The target is a type II toxin-antitoxin system RelE/ParE family toxin from Halobacteria.

Target sequence: MAETEYSERAADWLRDAEPDVQEQVMKRIEQAQDFPDHFLDRPRGSEYYKLRAGDYRAIIDWQRSRDPEVLFVREIDHRSTIYD

Starting nanobody, numbered sequentially rather than by an antibody scheme: EVQLVESGGGLVQPGGSLTLSCAASGFTVSGFILAWYRQAPGKKRELVAGVLPDGSTKYMDSVKGRFTISRDNAKNSVYLQMNSLRAEDTAVYYCAAIDADLPAPAYSYWGQGTLVTVSS

Co-folded model of the target and the binder:
């Protein structure tokens, strides 16, 4: 079973987010702990995975060599609404 | 109204078997990951088994070979066959449905839980 760790930047982002946004993002990350192959996407050439949670995106270093494995959340941002 | 209703829990001796059932209403399960979680007293809730919309399955190591998850989309249901039960399998078992659609909000639905006690 994977665990989650947050960078200082990601933790600050969550602390500053509205409660419903914080809950939504953290819930999707928890789901990815259990089903990483479904929820995590690694773009070709990237060492990091992306996770989508509604209008938000997390950049994740999936540290598979650790026991338990860790989803290290490097950053979280709002997906741009300009392109949608 | 959305509901998940578990059934089939109870008291069983070590080495025994139980079948847990979970029936969903208010939504169609076909696009969801269906899963069984369990929580023993004083422990964190943990994934026991999951079945994805494409039918692929996942099991925690300690139950692999003993438990079998299956889904029946026509009956809007998920099942957990538990064989060769051990004392450490004692827990409240929860049915969960996790919306697998990535653009959607992170919805999950949870049942109330059904108690499984494995004891002499």
């Amino acid at each position: 079973m994977a665990e989650t760790e947050y960078s200082e930047r990601a933790a600050d982002w969550l602390r500053d987010a509205e409660p419903d946004v914080q809950e939504q993002v953290m819930k999707r990350i928890e789901q990815a702990q259990d089903f990483p192959d479904h929820f995590l996407d690694r773009p070709r050439g990237s060492e990091y995975y992306k996770l989508r949670a509604g209008d938000y995106r997390a950049i994740i270093d999936w540290q598979r060599s650790r026991d338990p494995e860790v989803l290290f959340v490097r950053e979280i941002d709002h997906r741009s609404t300009i392109y949608d | 109204e959305v509901q998940l209703v578990e059934s089939g829990g109870g008291l069983v001796q070590p080495g025994g078997s139980l079948t847990l059932s979970c029936a969903a209403s208010g939504f169609t399960v076909s696009g969801f990951i269906l899963a069984w979680y369990r929580q023993a007293p004083g422990k964190k809730r943990e994934l026991v088994a999951g079945v994805l919309p494409d039918g692929s399955t996942k099991y925690m190591d300690s139950v692999k070979g003993r438990f079998t998850i299956s889904r029946d989309n026509a009956k809007n249901s998920v099942y957990l066959q538990m064989n060769s039960l051990r004392a450490e399998d004692t827990a409240v078992y929860y049915c969960a449905a996790i919306d697998a659609d990535l653009p959607a909000p992170a919805y999950s639905y949870w049942g109330q839980g059904t108690l499984v006690t494995v004891s002499s």

All structures and binding effects described here are computed predictions, not measurements.

## Design 1: I98→P

I98→P, in the binder's CDR3, is predicted to be neutral, so the starting sequence remains the baseline. Isoleucine rests against target Q31, F35 and F39, which proline only grazes. Nearby contacts rearrange: binder A100 trades target H38 for R28 and F39, A104 reaches target Q24, and D101 loses its backbone hydrogen bond to target R28. The gains may offset the losses.

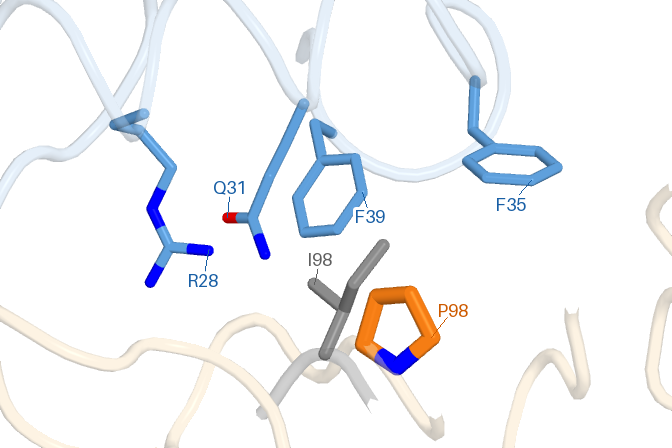
I98→P beside target R28, Q31, F35 and F39, with the old side chain in gray, the new one in orange and target residues in blue. Each close-up shows one of several predicted models, with close polar atoms joined by dashes; only those that persist from model to model count as bonds in the text.

## Design 2: D99→L

D99→L in CDR3 is expected to enhance affinity and becomes the baseline. The contacts don't explain why. Aspartate's backbone hydrogen bond to target R28 gives way to faint contact with R28 and F39. Binder D101 also loses its bond to R28, and binder A100 its packing against target H38. Leucine may suit the loop's own conformation better than a charged side chain does.

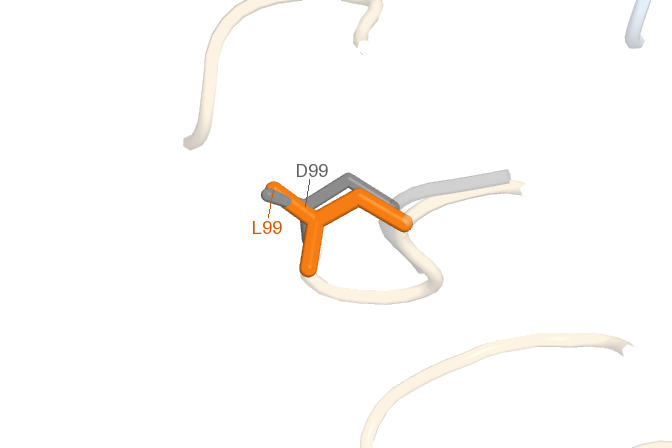
D99→L, with no target residue near enough to be drawn.

## Design 3: I33→Y + L102→V

With I33→Y in CDR1 and L102→V in CDR3, the nanobody is far less likely to bind, by the model. In the baseline, I33 nestles against target F35, H38 and F39, and L102 also covers F39. The variant cannot be placed reliably on the target. Tyrosine may be too large for that aromatic cluster, or valine too short to reach it, but the two effects can't be separated.

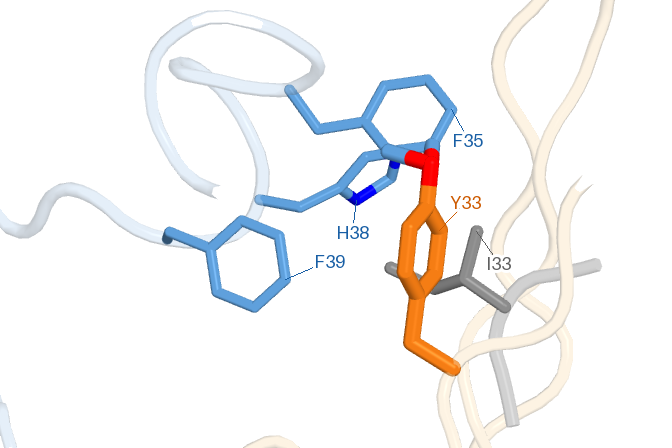
I33→Y with target F35, H38 and F39.

## Design 4: L99→T + A106→P

The CDR3 pair L99→T + A106→P is expected to hurt, so L99 and A106 stay. Threonine forms a hydrogen bond to target R28, which leucine only skims. Proline keeps alanine's contacts with target K27 and R28 and adds Q24. These gains don't account for the result, and an unfavorable loop shape caused by either change is only a guess.

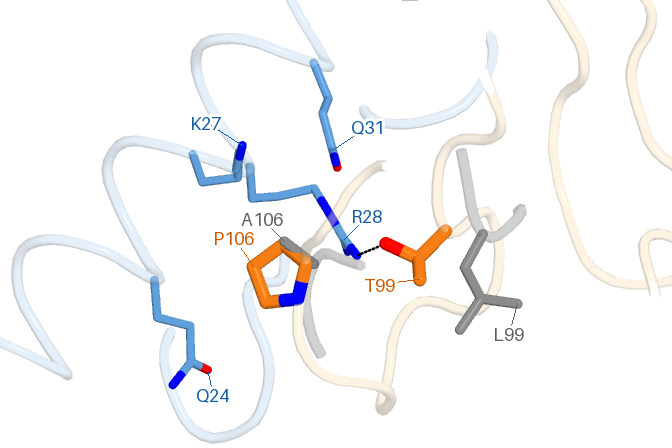
L99→T + A106→P with target Q24, K27, R28 and Q31.

## Design 5: A104→M

A104→M in CDR3 is predicted to be deleterious and is dropped. Either residue bonds to target R28 through its backbone, so the longer side chain adds no contact of its own. Binder R45 even gains a salt bridge to target E30, leaving the setback without a clear explanation at the interface.

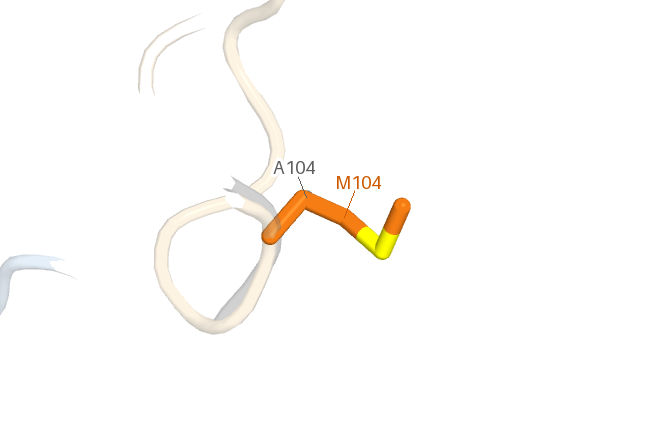
A104→M, with no target residue within drawing range.

## Design 6: G50→R

G50→R in CDR2 is expected to reduce affinity sharply. Glycine lies just within reach of target F35, and with arginine there the model finds no dependable binding arrangement. A long, charged side chain probably has little room beside that hydrophobic ring.

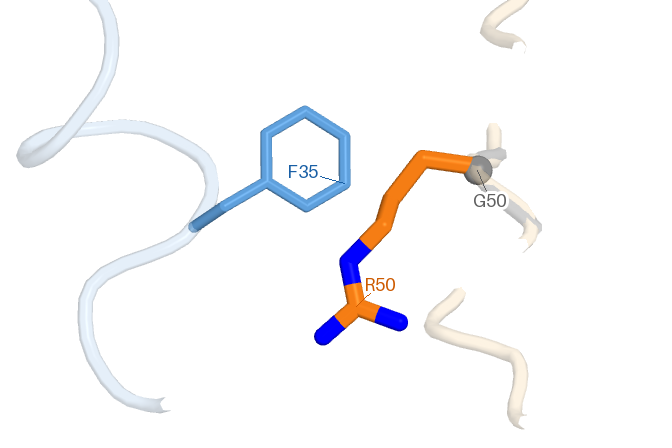
G50→R laid onto the baseline's pose, beside target F35.

## Design 7: G50→T + Y107→R

Combining G50→T in CDR2 with Y107→R in CDR3 is predicted to be severely damaging. The original residues make only light contact, G50 with target F35 and Y107 with target Q31, yet the variant has no convincing docked position. Even threonine may be too big at position 50, although the arginine could be responsible instead.

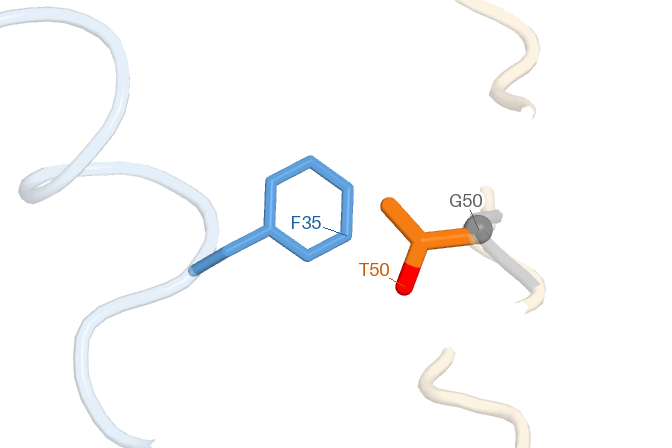
G50→T superimposed on the baseline's pose, with target F35.

## Design 8: L52→W + A106→V

By the model, L52→W in CDR2 plus A106→V in CDR3 makes binding much less likely. L52 normally lies against target F35 and H38, and A106 against target K27 and R28. With both enlarged, the complex is too uncertain to assign contacts. Crowding at either site is plausible.

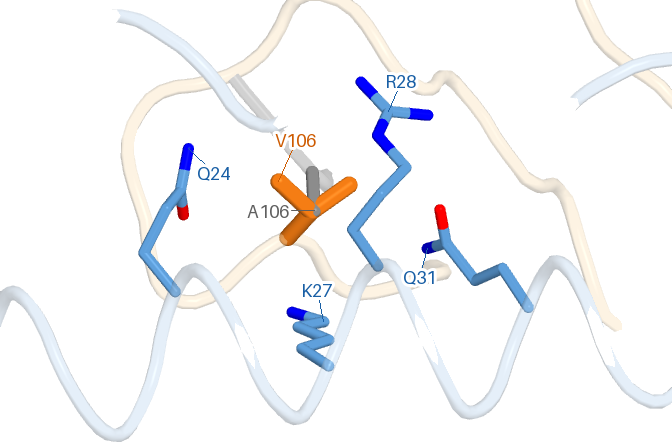
A106→V laid onto the baseline's pose, with target Q24, K27, R28 and Q31.

## Design 9: L102→W

L102→W in CDR3 is expected to reduce affinity and is not kept. Leucine contacts target F39, whereas tryptophan lies against target R52. An indole ring can pair well with arginine, but here that seems a poor trade for hydrophobic contact with the phenylalanine.

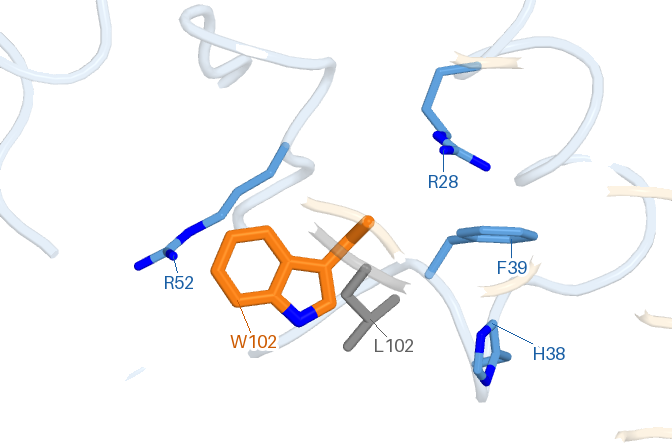
L102→W among target R28, H38, F39 and R52.

## Design 10: G50→Q + K58→V

The CDR2 changes G50→Q + K58→V are predicted to be strongly deleterious. In the baseline, G50 borders target F35 and K58 hydrogen bonds to the backbone of target D34. No trustworthy pose emerges for the variant. Valine's side chain cannot donate a hydrogen bond, and glutamine again adds bulk at position 50, so either could contribute.

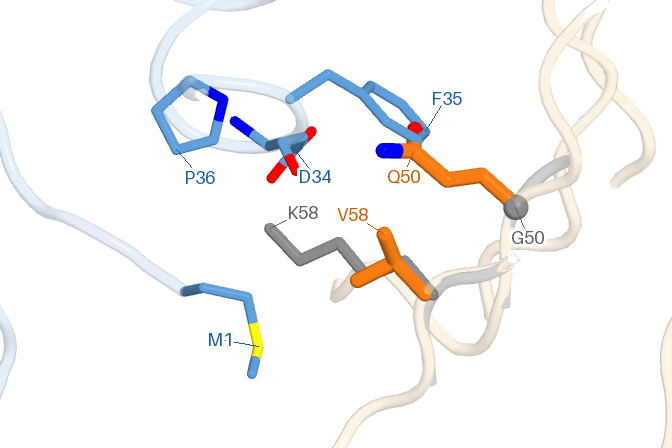
G50→Q + K58→V overlaid on the baseline's pose, with target M1, D34, F35 and P36.

## Design 11: A35→L

A35→L in the binder's CDR1 is expected to hurt badly. Leucine makes fuller contact with target F35 than alanine does. However, binder I98 loses its packing against target F35 and F39, and framework residue Y37 loses its packing against target D34. The extra bulk appears to act as a wedge, gaining a contact while holding its neighbors off the surface.

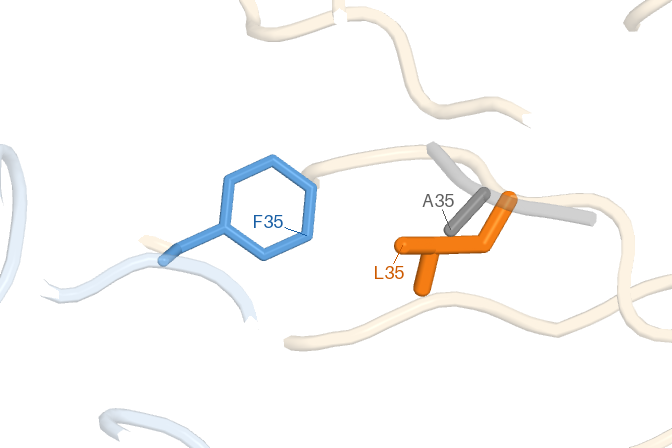
Binder A35→L next to target F35.

## Design 12: P105→Q

P105→Q in CDR3 leaves the nanobody far less likely to bind, by the model. Proline only brushes target Q24 and R28, and glutamine has no lasting contact. Elsewhere, binder A104 loses its backbone bond to target R28, L102 leaves target F39, and A100 swaps its backbone bond to target H38 for simple packing. Proline's rigid ring probably holds the loop in the shape these interactions need.

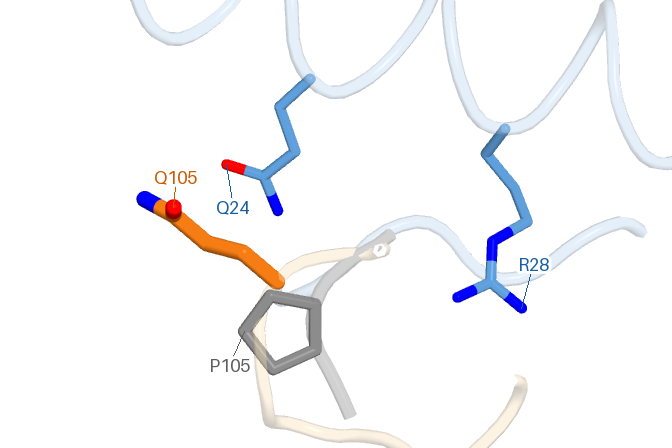
P105→Q with target Q24 and R28.

## Design 13: K58→Q + A106→T

K58→Q in CDR2 together with A106→T in CDR3 is predicted to be very damaging. Glutamine preserves the bond to the backbone of target D34 and adds contact with F35, while threonine still meets target K27 and R28. The visible loss is binder P103's contact with target R52, which hardly explains so large an effect. Lysine's charge or alanine's small size may matter.

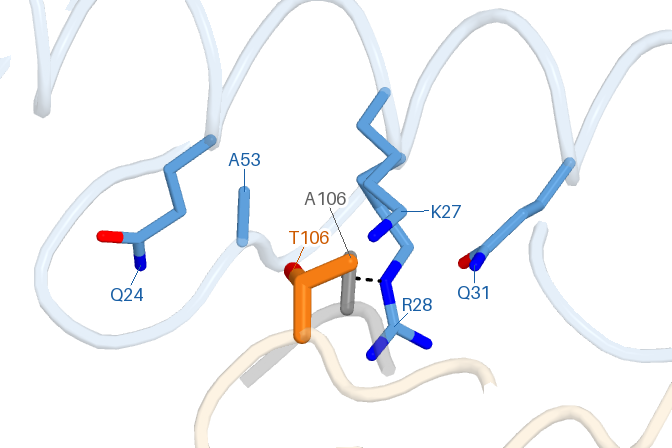
A106→T with target Q24, K27, R28, Q31 and A53.

## Design 14: L102→P + P103→R

The adjacent CDR3 changes L102→P + P103→R are predicted to be advantageous, and both join D99→L in the baseline. Position 102 gives up target F39, settles against H38 and gains a backbone hydrogen bond to R28. Binder A106 also gains a backbone bond, to target Q24.

R103 keeps the contact with target R52, despite bringing like charges together. Moving the proline along by one residue may present the loop's backbone better, outweighing any repulsion, but neither change can be credited alone.

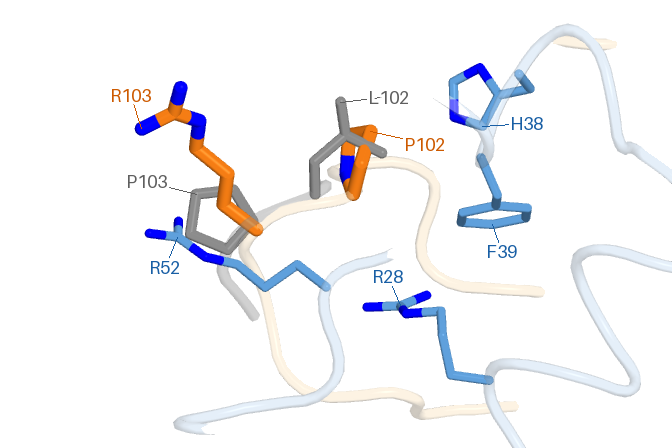
L102→P + P103→R with target R28, H38, F39 and R52.

## Design 15: S30→I + F32→Y

In CDR1, S30→I + F32→Y is predicted to be tolerated without clear benefit, so the baseline stands. Neither position holds a persistent contact with the target before or after, which fits the lack of effect.

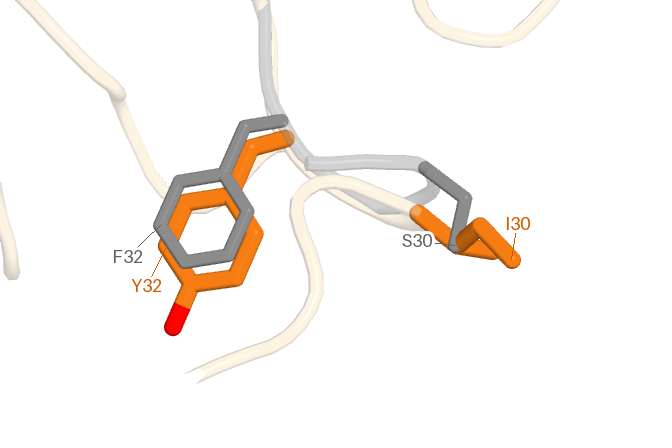
S30→I + F32→Y, with no target residue close enough to show.

## Design 16: K58→F + S108→R

Pairing K58→F in CDR2 with S108→R in CDR3 is expected to reduce affinity greatly. Phenylalanine loses lysine's bond to the backbone of target D34 and finds no replacement. Arginine forms a salt bridge to target E30, where serine only grazed K27 and Q31. Binder P102 picks up target F39, but A106 loses its backbone bond to target Q24. The lost hydrogen bonds may be worth more than the new contacts.

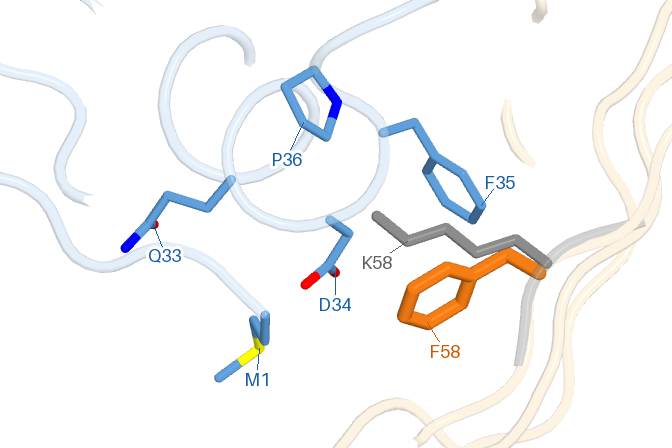
K58→F with target M1, Q33, D34, F35 and P36.

## Design 17: A106→F

A106→F in CDR3 is predicted to be deleterious, and alanine stays. The backbone bond to target Q24 and the contact with K27 survive, but the ring lies against Q31 instead of R28, and binder I98 loses target F39. A large side chain against this helix may displace the rest of the loop.

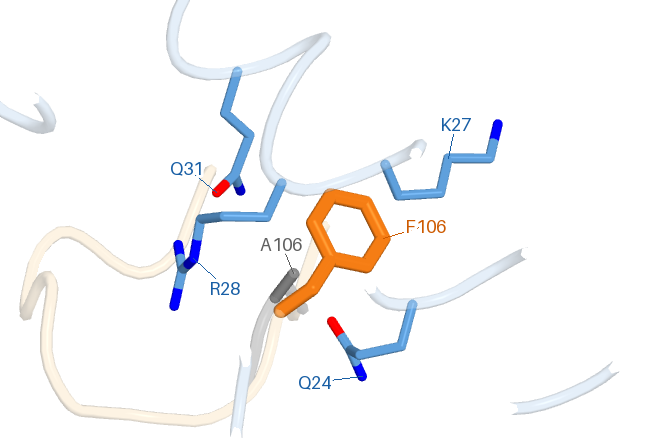
A106→F with target Q24, K27, R28 and Q31.

## What the predictions favor

The best overall is design 14, which carries D99→L + L102→P + P103→R and is far more likely to bind than the start, by the model. Its interface is predicted with confidence.

Final sequence: EVQLVESGGGLVQPGGSLTLSCAASGFTVSGFILAWYRQAPGKKRELVAGVLPDGSTKYMDSVKGRFTISRDNAKNSVYLQMNSLRAEDTAVYYCAAILADPRAPAYSYWGQGTLVTVSS

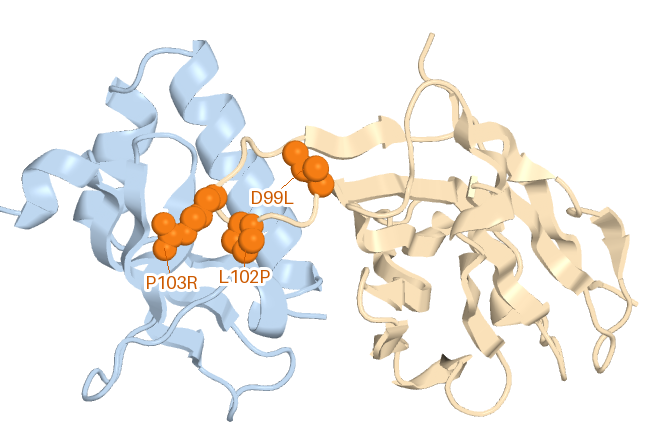
The final complex, with the target in pale blue, the binder in pale orange and the side chains of D99→L + L102→P + P103→R as orange spheres.

The predictions favor aliphatic side chains over the target's aromatic patch of F35, H38 and F39, supplied by binder I33, L47, L52 and I98, although proline is tolerated at 98. Beside the patch, target D34 takes hydrogen bonds from binder Y37 and K58. Y37 and L47 are never varied, so their role is inferred from contacts. Every design replacing K58 fares much worse, though each carries a second change.

CDR3 seems to work largely through its shape. Its backbone bonds to target H38 from A100, to R28 from P102 and A104, and to Q24 from A106. The favored loop has leucine at 99, the P102 and R103 pair, proline at 105, and small alanines at 104 and 106.

The main thing to avoid is bulk where the binder has small residues close to the target, especially at G50 and A35 beside target F35. Light contact does not mean a position is free to change, as binder P105 also shows. Nor does an added interaction guarantee a gain: both designs that form a salt bridge to target E30 are predicted to bind less well than their baselines.